Reading a nanobody interface on beta-1,4-mannanase

The starting design is a 115-residue nanobody that sits against a largely helical patch of beta-1,4-mannanase, using all three CDR loops and part of its framework. Every structure and effect described here is computed, and none rests on a binding measurement.

Target sequence: GPLGSSACPSGATCGSYTVGGLGSRKQQVRNAGGSSLDLAVAMLETERMDTAYPYGDNKSGDAANFGIFKQNWLMLRSACAQFGGQGAGQYDNGAALNSSLGQDVSCLHQSQSHYGLDAWFAGHRNGASGLSSPNTADIAAYKAAVYWIKAQLDADSANLGNDTRFWVQVPAI

Starting nanobody: EVQLVESGGGLVQAGESLRLSCAASGSTSNILIMGWYRQPPGKQREGVAAIGADDSPSYAESVKGRFAISKANAKNTVYLQMNSLRPEDTAVYYCKVGTLRTAYWGQGTQVTVSS

Computed backbone of the complex, before any changes:
Amino acid sequence: GPLGSSACPSGATCGSYTVGGLGSRKQQVRNAGGSSLDLAVAMLETERMDTAYPYGDNKSGDAANFGIFKQNWLMLRSACAQFGGQGAGQYDNGAALNSSLGQDVSCLHQSQSHYGLDAWFAGHRNGASGLSSPNTADIAAYKAAVYWIKAQLDADSANLGNDTRFWVQVPAI
Amino acid sequence: EVQLVESGGGLVQAGESLRLSCAASGSTSNILIMGWYRQPPGKQREGVAAIGADDSPSYAESVKGRFAISKANAKNTVYLQMNSLRPEDTAVYYCKVGTLRTAYWGQGTQVTVSS
Repeated sequence: GPLGSSACPSGATCGSYTVGGLGSRKQQVRNAGGSSLDLAVAMLETERMDTAYPYGDNKSGDAANFGIFKQNWLMLRSACAQFGGQGAGQYDNGAALNSSLGQDVSCLHQSQSHYGLDAWFAGHRNGASGLSSPNTADIAAYKAAVYWIKAQLDADSANLGNDTRFWVQVPAI
Repeated sequence: EVQLVESGGGLVQAGESLRLSCAASGSTSNILIMGWYRQPPGKQREGVAAIGADDSPSYAESVKGRFAISKANAKNTVYLQMNSLRPEDTAVYYCKVGTLRTAYWGQGTQVTVSS
């Protein structure tokens, strides 16, 4: 928003710092079809927009996360055509997103289309419980953090290609 | 609103090919993703293929190497080239297109593959 380029989201701390190589990675994500919204999600979820975090984000089944956006398996198998019809126990198949940015971005867009963006944020943040109860303070804070980062990227086109990482401290759940 | 018109289904012999088309019209400037799903007789609808804004295709494992998804950007049309068809590919095939807000589904087109 108009106040978001310098002011943090309400009740949160935020800032920026330099991450070597991040500009090149931002460009790779954009070349795969990623928007400034998509960059903001990836930037909030990981420092380097990579999948160096522990396999599945130390989760299994429907809770397992894959790709640079940390997409959970429940939503992937529900919304992404290449995984459509698979069960919770087949979550290892989501690891395909760890090695293909194109598939990763494609599944993200399919998921957002499938759920609608607001429900997508709820499920992305809190899984099945977020999809059932989408209007919690935690989901609102997560969404505000993503939009704050998006606002930084949109306010100055240099941020789409430089090594600057924007962060927001979102309370852990 | 987006309207979808599917075509190209029919009855074919195993080993033959078909090409499905889905033309999108209406408010198409916000379409981010286009794809195909199918519902085999007596089974749940399953994903087949999708193609994103960057033309990156993805496929269900059961069709990889035999099916190819493509789109004509100027015509808002997505295609599914189905080669080496098998009886288990028999299904109603549905086009799906999506924006950030919602997805739209076609009415479906029947593909029947006889041995």

Numbering runs sequentially along each chain, not by an antibody scheme. Residues belong to the binder unless marked as the target's.

I33 in CDR1 and A50 in CDR2 rest against target Q110, while D54 meets target A32 and S58 meets target Q82. Framework Y37 lies against target A81 and hydrogen-bonds to the backbone of target A79. In CDR3, K96 hydrogen-bonds to target H114, and the backbones of T99 and A103 to target S113. L100 leans on target Q112 and shares a backbone hydrogen bond with target L117. This design is the first lead, and each candidate is built on and compared with the current lead.

1. What follows from S56T in CDR2 together with R101E in CDR3? Prediction: affinity is higher, and the candidate becomes the current lead. S56 has no lasting contact, but T56, with its extra methyl group, reaches target G102. R101 only grazes target G116 and L117, and E101 grazes just the former. L32 also settles against target H109. The new packing may explain the gain, though the charge reversal could contribute.

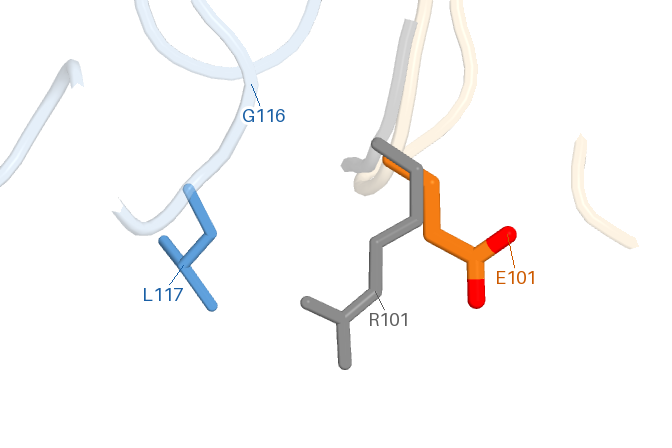
R101E beside target G116 and L117, with the old side chain gray, the new one orange and target residues blue. In every panel, a dashed line is a polar contact in that particular model; the text goes by what most predictions agree on, which may be fewer bonds.

2. How do A50S and Y59L, both in CDR2, fare? Prediction: the pair is severely damaging, and the model cannot place the binder reliably. In the lead, A50 rests on target Q110 and Y59 skims target Q82. Serine may bring an unpartnered hydroxyl into a snug spot, or the tyrosine ring may be needed to support the loop.

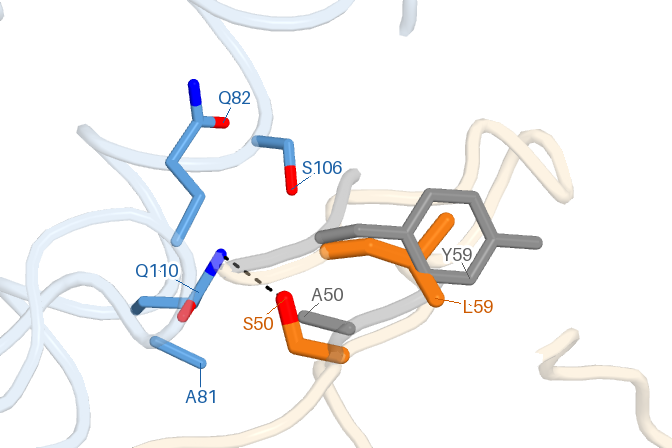
A50S and Y59L with target A81, Q82, S106 and Q110.

3. What happens when CDR2 takes G52I and D54N? Prediction: binding is diminished, so the lead stands. I52 presses on target S106, which glycine hardly reaches, but N54 gives up the contact with target A32. Y37, T56 and S58 lose their packing, while E46, A60 and K96 gain contacts with target G85, A81 and H114, respectively. This suggests that the binder shifts, perhaps to accommodate isoleucine.

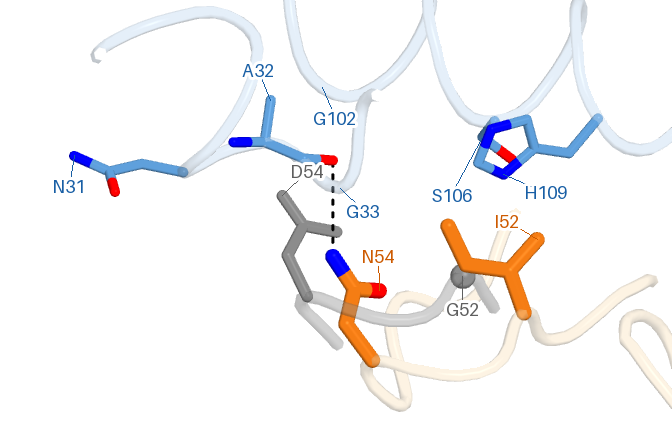
G52I and D54N near target N31, A32, G33, G102, S106 and H109.

4. What is the effect of I33S in CDR1 with T56L in CDR2? Prediction: affinity is far lower, and no dependable binding mode emerges. I33 covers target S106 and Q110 in the lead, and a small polar serine would leave much of that helix surface bare. Leucine may also fit poorly where T56 meets target G102.

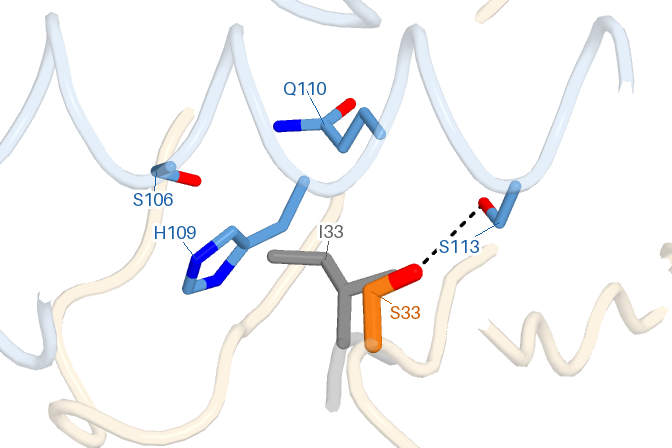
I33S facing target S106, H109, Q110 and S113.

5. How does T56F in CDR2 combine with L100S in CDR3? Prediction: the candidate underperforms badly in silico, with its placement uncertain. Serine cannot supply the nonpolar surface that L100 lays against target Q112 and L117. Phenylalanine, meanwhile, puts a large ring where threonine lies close to target G102. Either could be responsible.

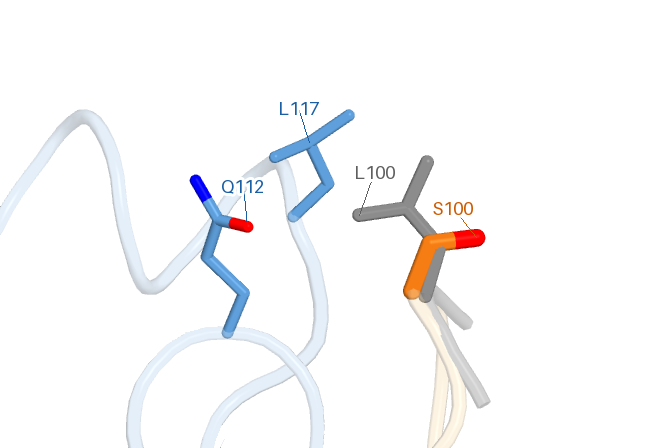
L100S overlaid on the earlier design's pose, with target Q112 and L117.

6. What do A53W in CDR2 and L100Y in CDR3 do? Prediction: they greatly enhance affinity, and both pass into the new lead. A53 has no consistent partner, whereas W53 lies against target N31 and G33. Y100 retains leucine's contacts with target Q112 and L117, adds packing on target L37 and D38, and hydrogen-bonds to target S35 and D38. A ring tipped with a hydroxyl seems well suited to this partly greasy, partly polar site. The gain comes despite lost hydrogen bonds from K96 and T99, and cannot be assigned to either substitution alone.

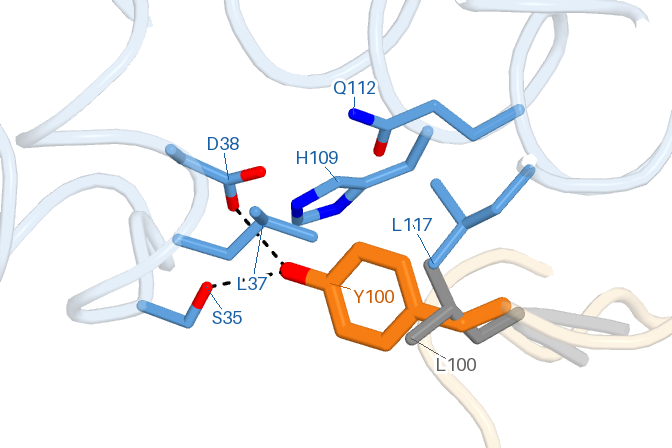
L100Y among target S35, L37, D38, H109, Q112 and L117.

7. What comes of L32I in CDR1 and T99I in CDR3? Prediction: affinity falls steeply, and the complex is no longer modelled with confidence. L32 lies on target H109 in the lead, and isoleucine, branching nearer the backbone, may not reproduce that fit. T99 only brushes target Q112 and S113, but its hydroxyl could matter to the loop's shape.

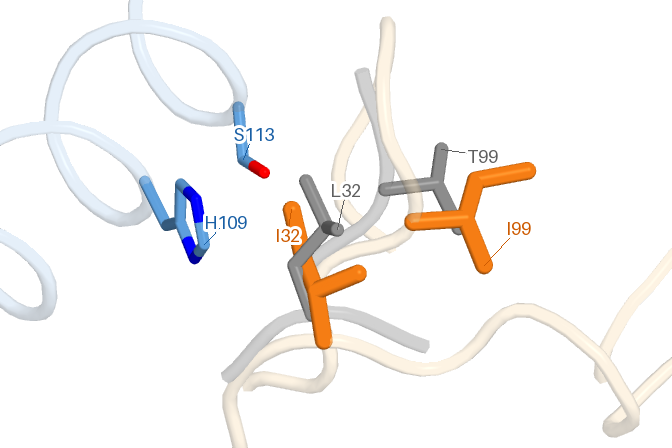
L32I and T99I with target H109 and S113.

8. Where does L32Y in CDR1 with W53A in CDR2 leave the design? Prediction: binding is sharply diminished, with no trustworthy docking. Alanine removes the indole that covers target N31 and G33. Earlier leads dock with A53, however, so crowding of target H109 by tyrosine is also a plausible cause.

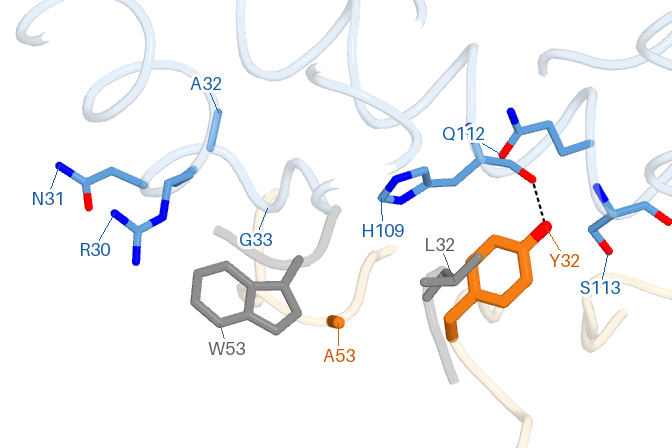
L32Y and W53A near target R30 to G33, H109, Q112 and S113.

9. How does the design respond to P57Y in CDR2 and T102A in CDR3? Prediction: the combination is highly damaging and leaves the binder's position unresolved. P57 makes only glancing contact with target Q103, as does T102 with target S113, so the contacts do not explain the result. Proline may help hold CDR2 in shape.

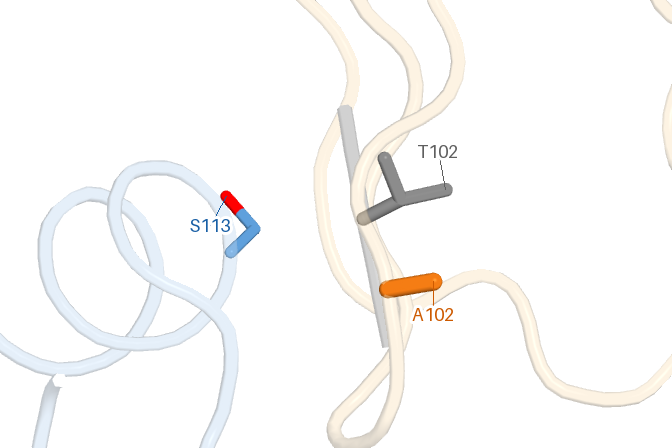
T102A next to target S113.

10. What results from T56L in CDR2 plus Y100A in CDR3? Prediction: affinity is much lower, and the model finds no convincing arrangement. Alanine can neither hydrogen-bond through its side chain to target S35 and D38 nor span target L37, Q112 and L117. That loss is a likely cause, although leucine also replaces a threonine now fitted against target G102 and Q103.

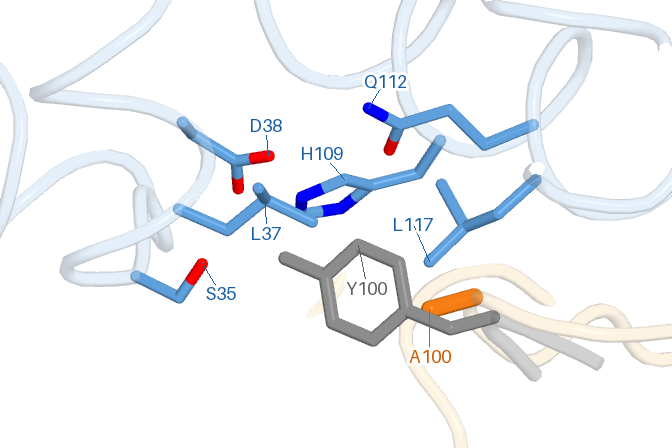
Y100A overlaid on the earlier design's pose, with target S35, L37, D38, H109, Q112 and L117.

11. What about G52Y in CDR2 alongside G98Q in CDR3? Prediction: the candidate heavily underperforms in silico and cannot be docked reliably. The lead's glycines lie just within reach of target S106 and S113, respectively. Side chains here may collide with the helix or restrict backbone angles that glycine allows. At position 52, this reading also fits candidate 3.

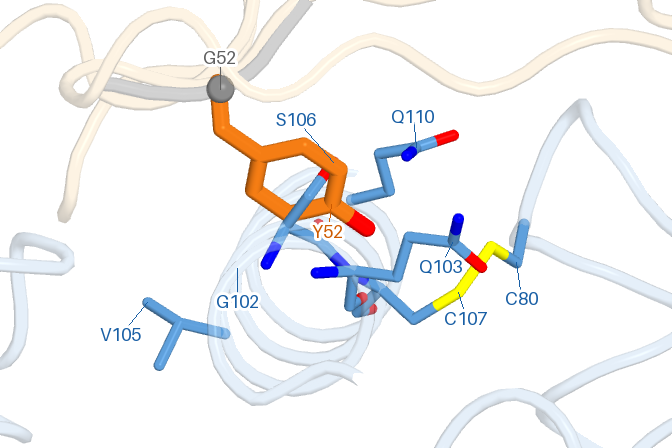
G52Y overlaid on the earlier design's pose, with target C80, G102, Q103, V105, S106, C107 and Q110.

12. How do T99L and A103L in CDR3 affect binding? Prediction: they reduce affinity drastically, and the binding mode becomes uncertain. In the lead, A103 shares a backbone hydrogen bond with target S113, which T99 also skims. Such pairing requires a close approach that two bulkier side chains could obstruct.

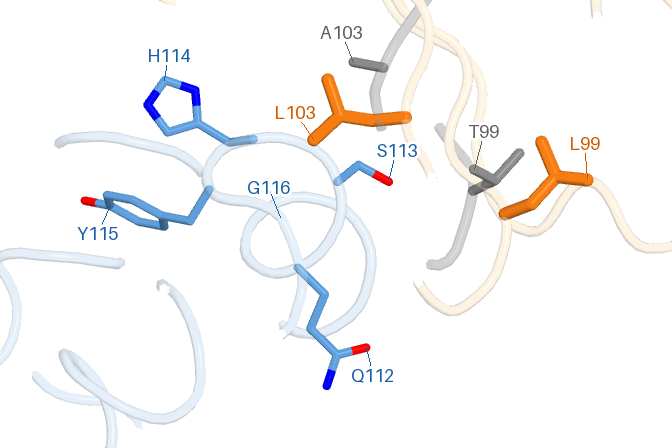
T99L and A103L beside target Q112 to G116.

13. What follows from I33V in CDR1 and T102K in CDR3? Prediction: the pair is advantageous, and the candidate takes over as the current lead. V33 keeps isoleucine's packing on target H109 and Q110 but lets go of target S106. K102, like threonine, scarcely meets target S113. S58 gains packing on target Q103, and A103 on target S113. The shorter valine may let the binder seat more closely, though lysine's share is unknown.

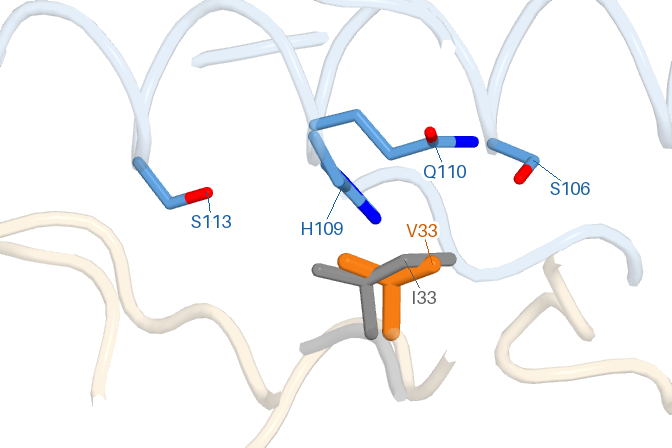
I33V facing target S106, H109, Q110 and S113.

14. How do D54Y and T56L in CDR2 compare with the lead? Prediction: affinity is far lower. Y54 keeps the contact with target A32 and adds target G33, while L56 holds target G102 but loses target Q103. Elsewhere, V33 parts from target H109, Y37 from target A81 and S58 from target Q103. New packing by A50 and hydrogen bonds from K96 and the Y100 backbone apparently do not compensate. The added bulk may tilt the binder off its seat.

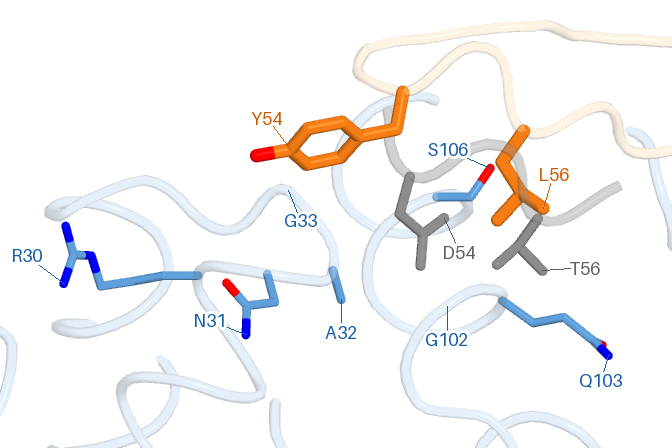
D54Y and T56L near target R30 to G33, G102, Q103 and S106.

15. What is the effect of L32N in CDR1 with G98S in CDR3? Prediction: the pair is strongly damaging, and the model settles on no credible complex. Asparagine puts a polar amide where leucine lies against target H109, and serine adds a side chain close to target S113. Lost nonpolar packing and a constrained loop are both possible causes.

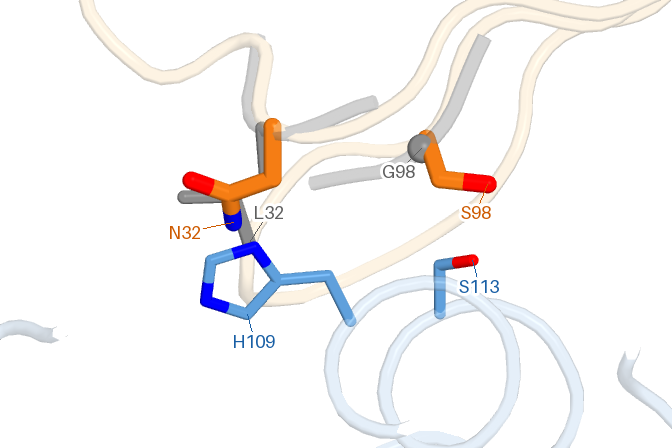
L32N and G98S overlaid on the earlier design's pose, with target H109 and S113.

Candidate 13 is the best design overall. It carries I33V, A53W, S56T, L100Y, R101E and T102K, and its predicted affinity is far higher than the starting design's, with a confidently modelled interface.

Final nanobody: EVQLVESGGGLVQAGESLRLSCAASGSTSNILVMGWYRQPPGKQREGVAAIGWDDTPSYAESVKGRFAISKANAKNTVYLQMNSLRPEDTAVYYCKVGTYEKAYWGQGTQVTVSS

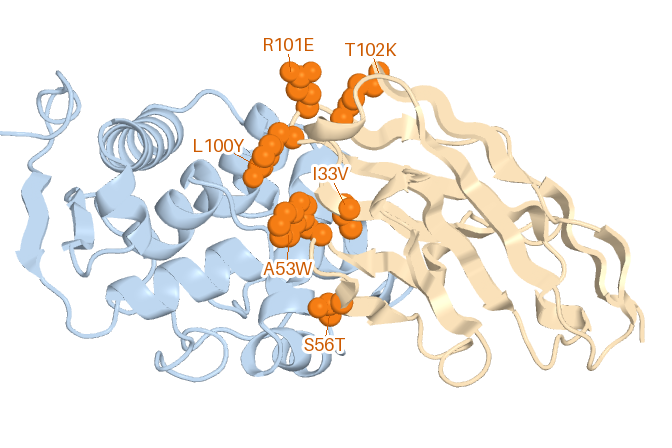
The whole final complex, with the target pale blue, the binder pale orange and side chains that differ from the start as orange spheres.

For this target, the predictions favor a tyrosine at binder position 100, packing on target L37, Q112 and L117 while hydrogen-bonding to target S35 and D38. They favor aliphatic side chains against target H109 and Q110, with leucine at 32 and valine at 33. In CDR2, the preferred set is W53 over target G33, D54 by target A32, a compact T56 against target G102 and Q103, and S58 hydrogen-bonding to target Q82. Y37 on target A81 and a small A103, paired through its backbone with target S113, complete the interface.

The predictions disfavor small residues at 100, leucine or phenylalanine at 56, serine at 33, and replacing L32, T99 or the glycines at 52 and 98. Because every substitution is tested with a partner, these cautions are inferences, best supported where several candidates agree.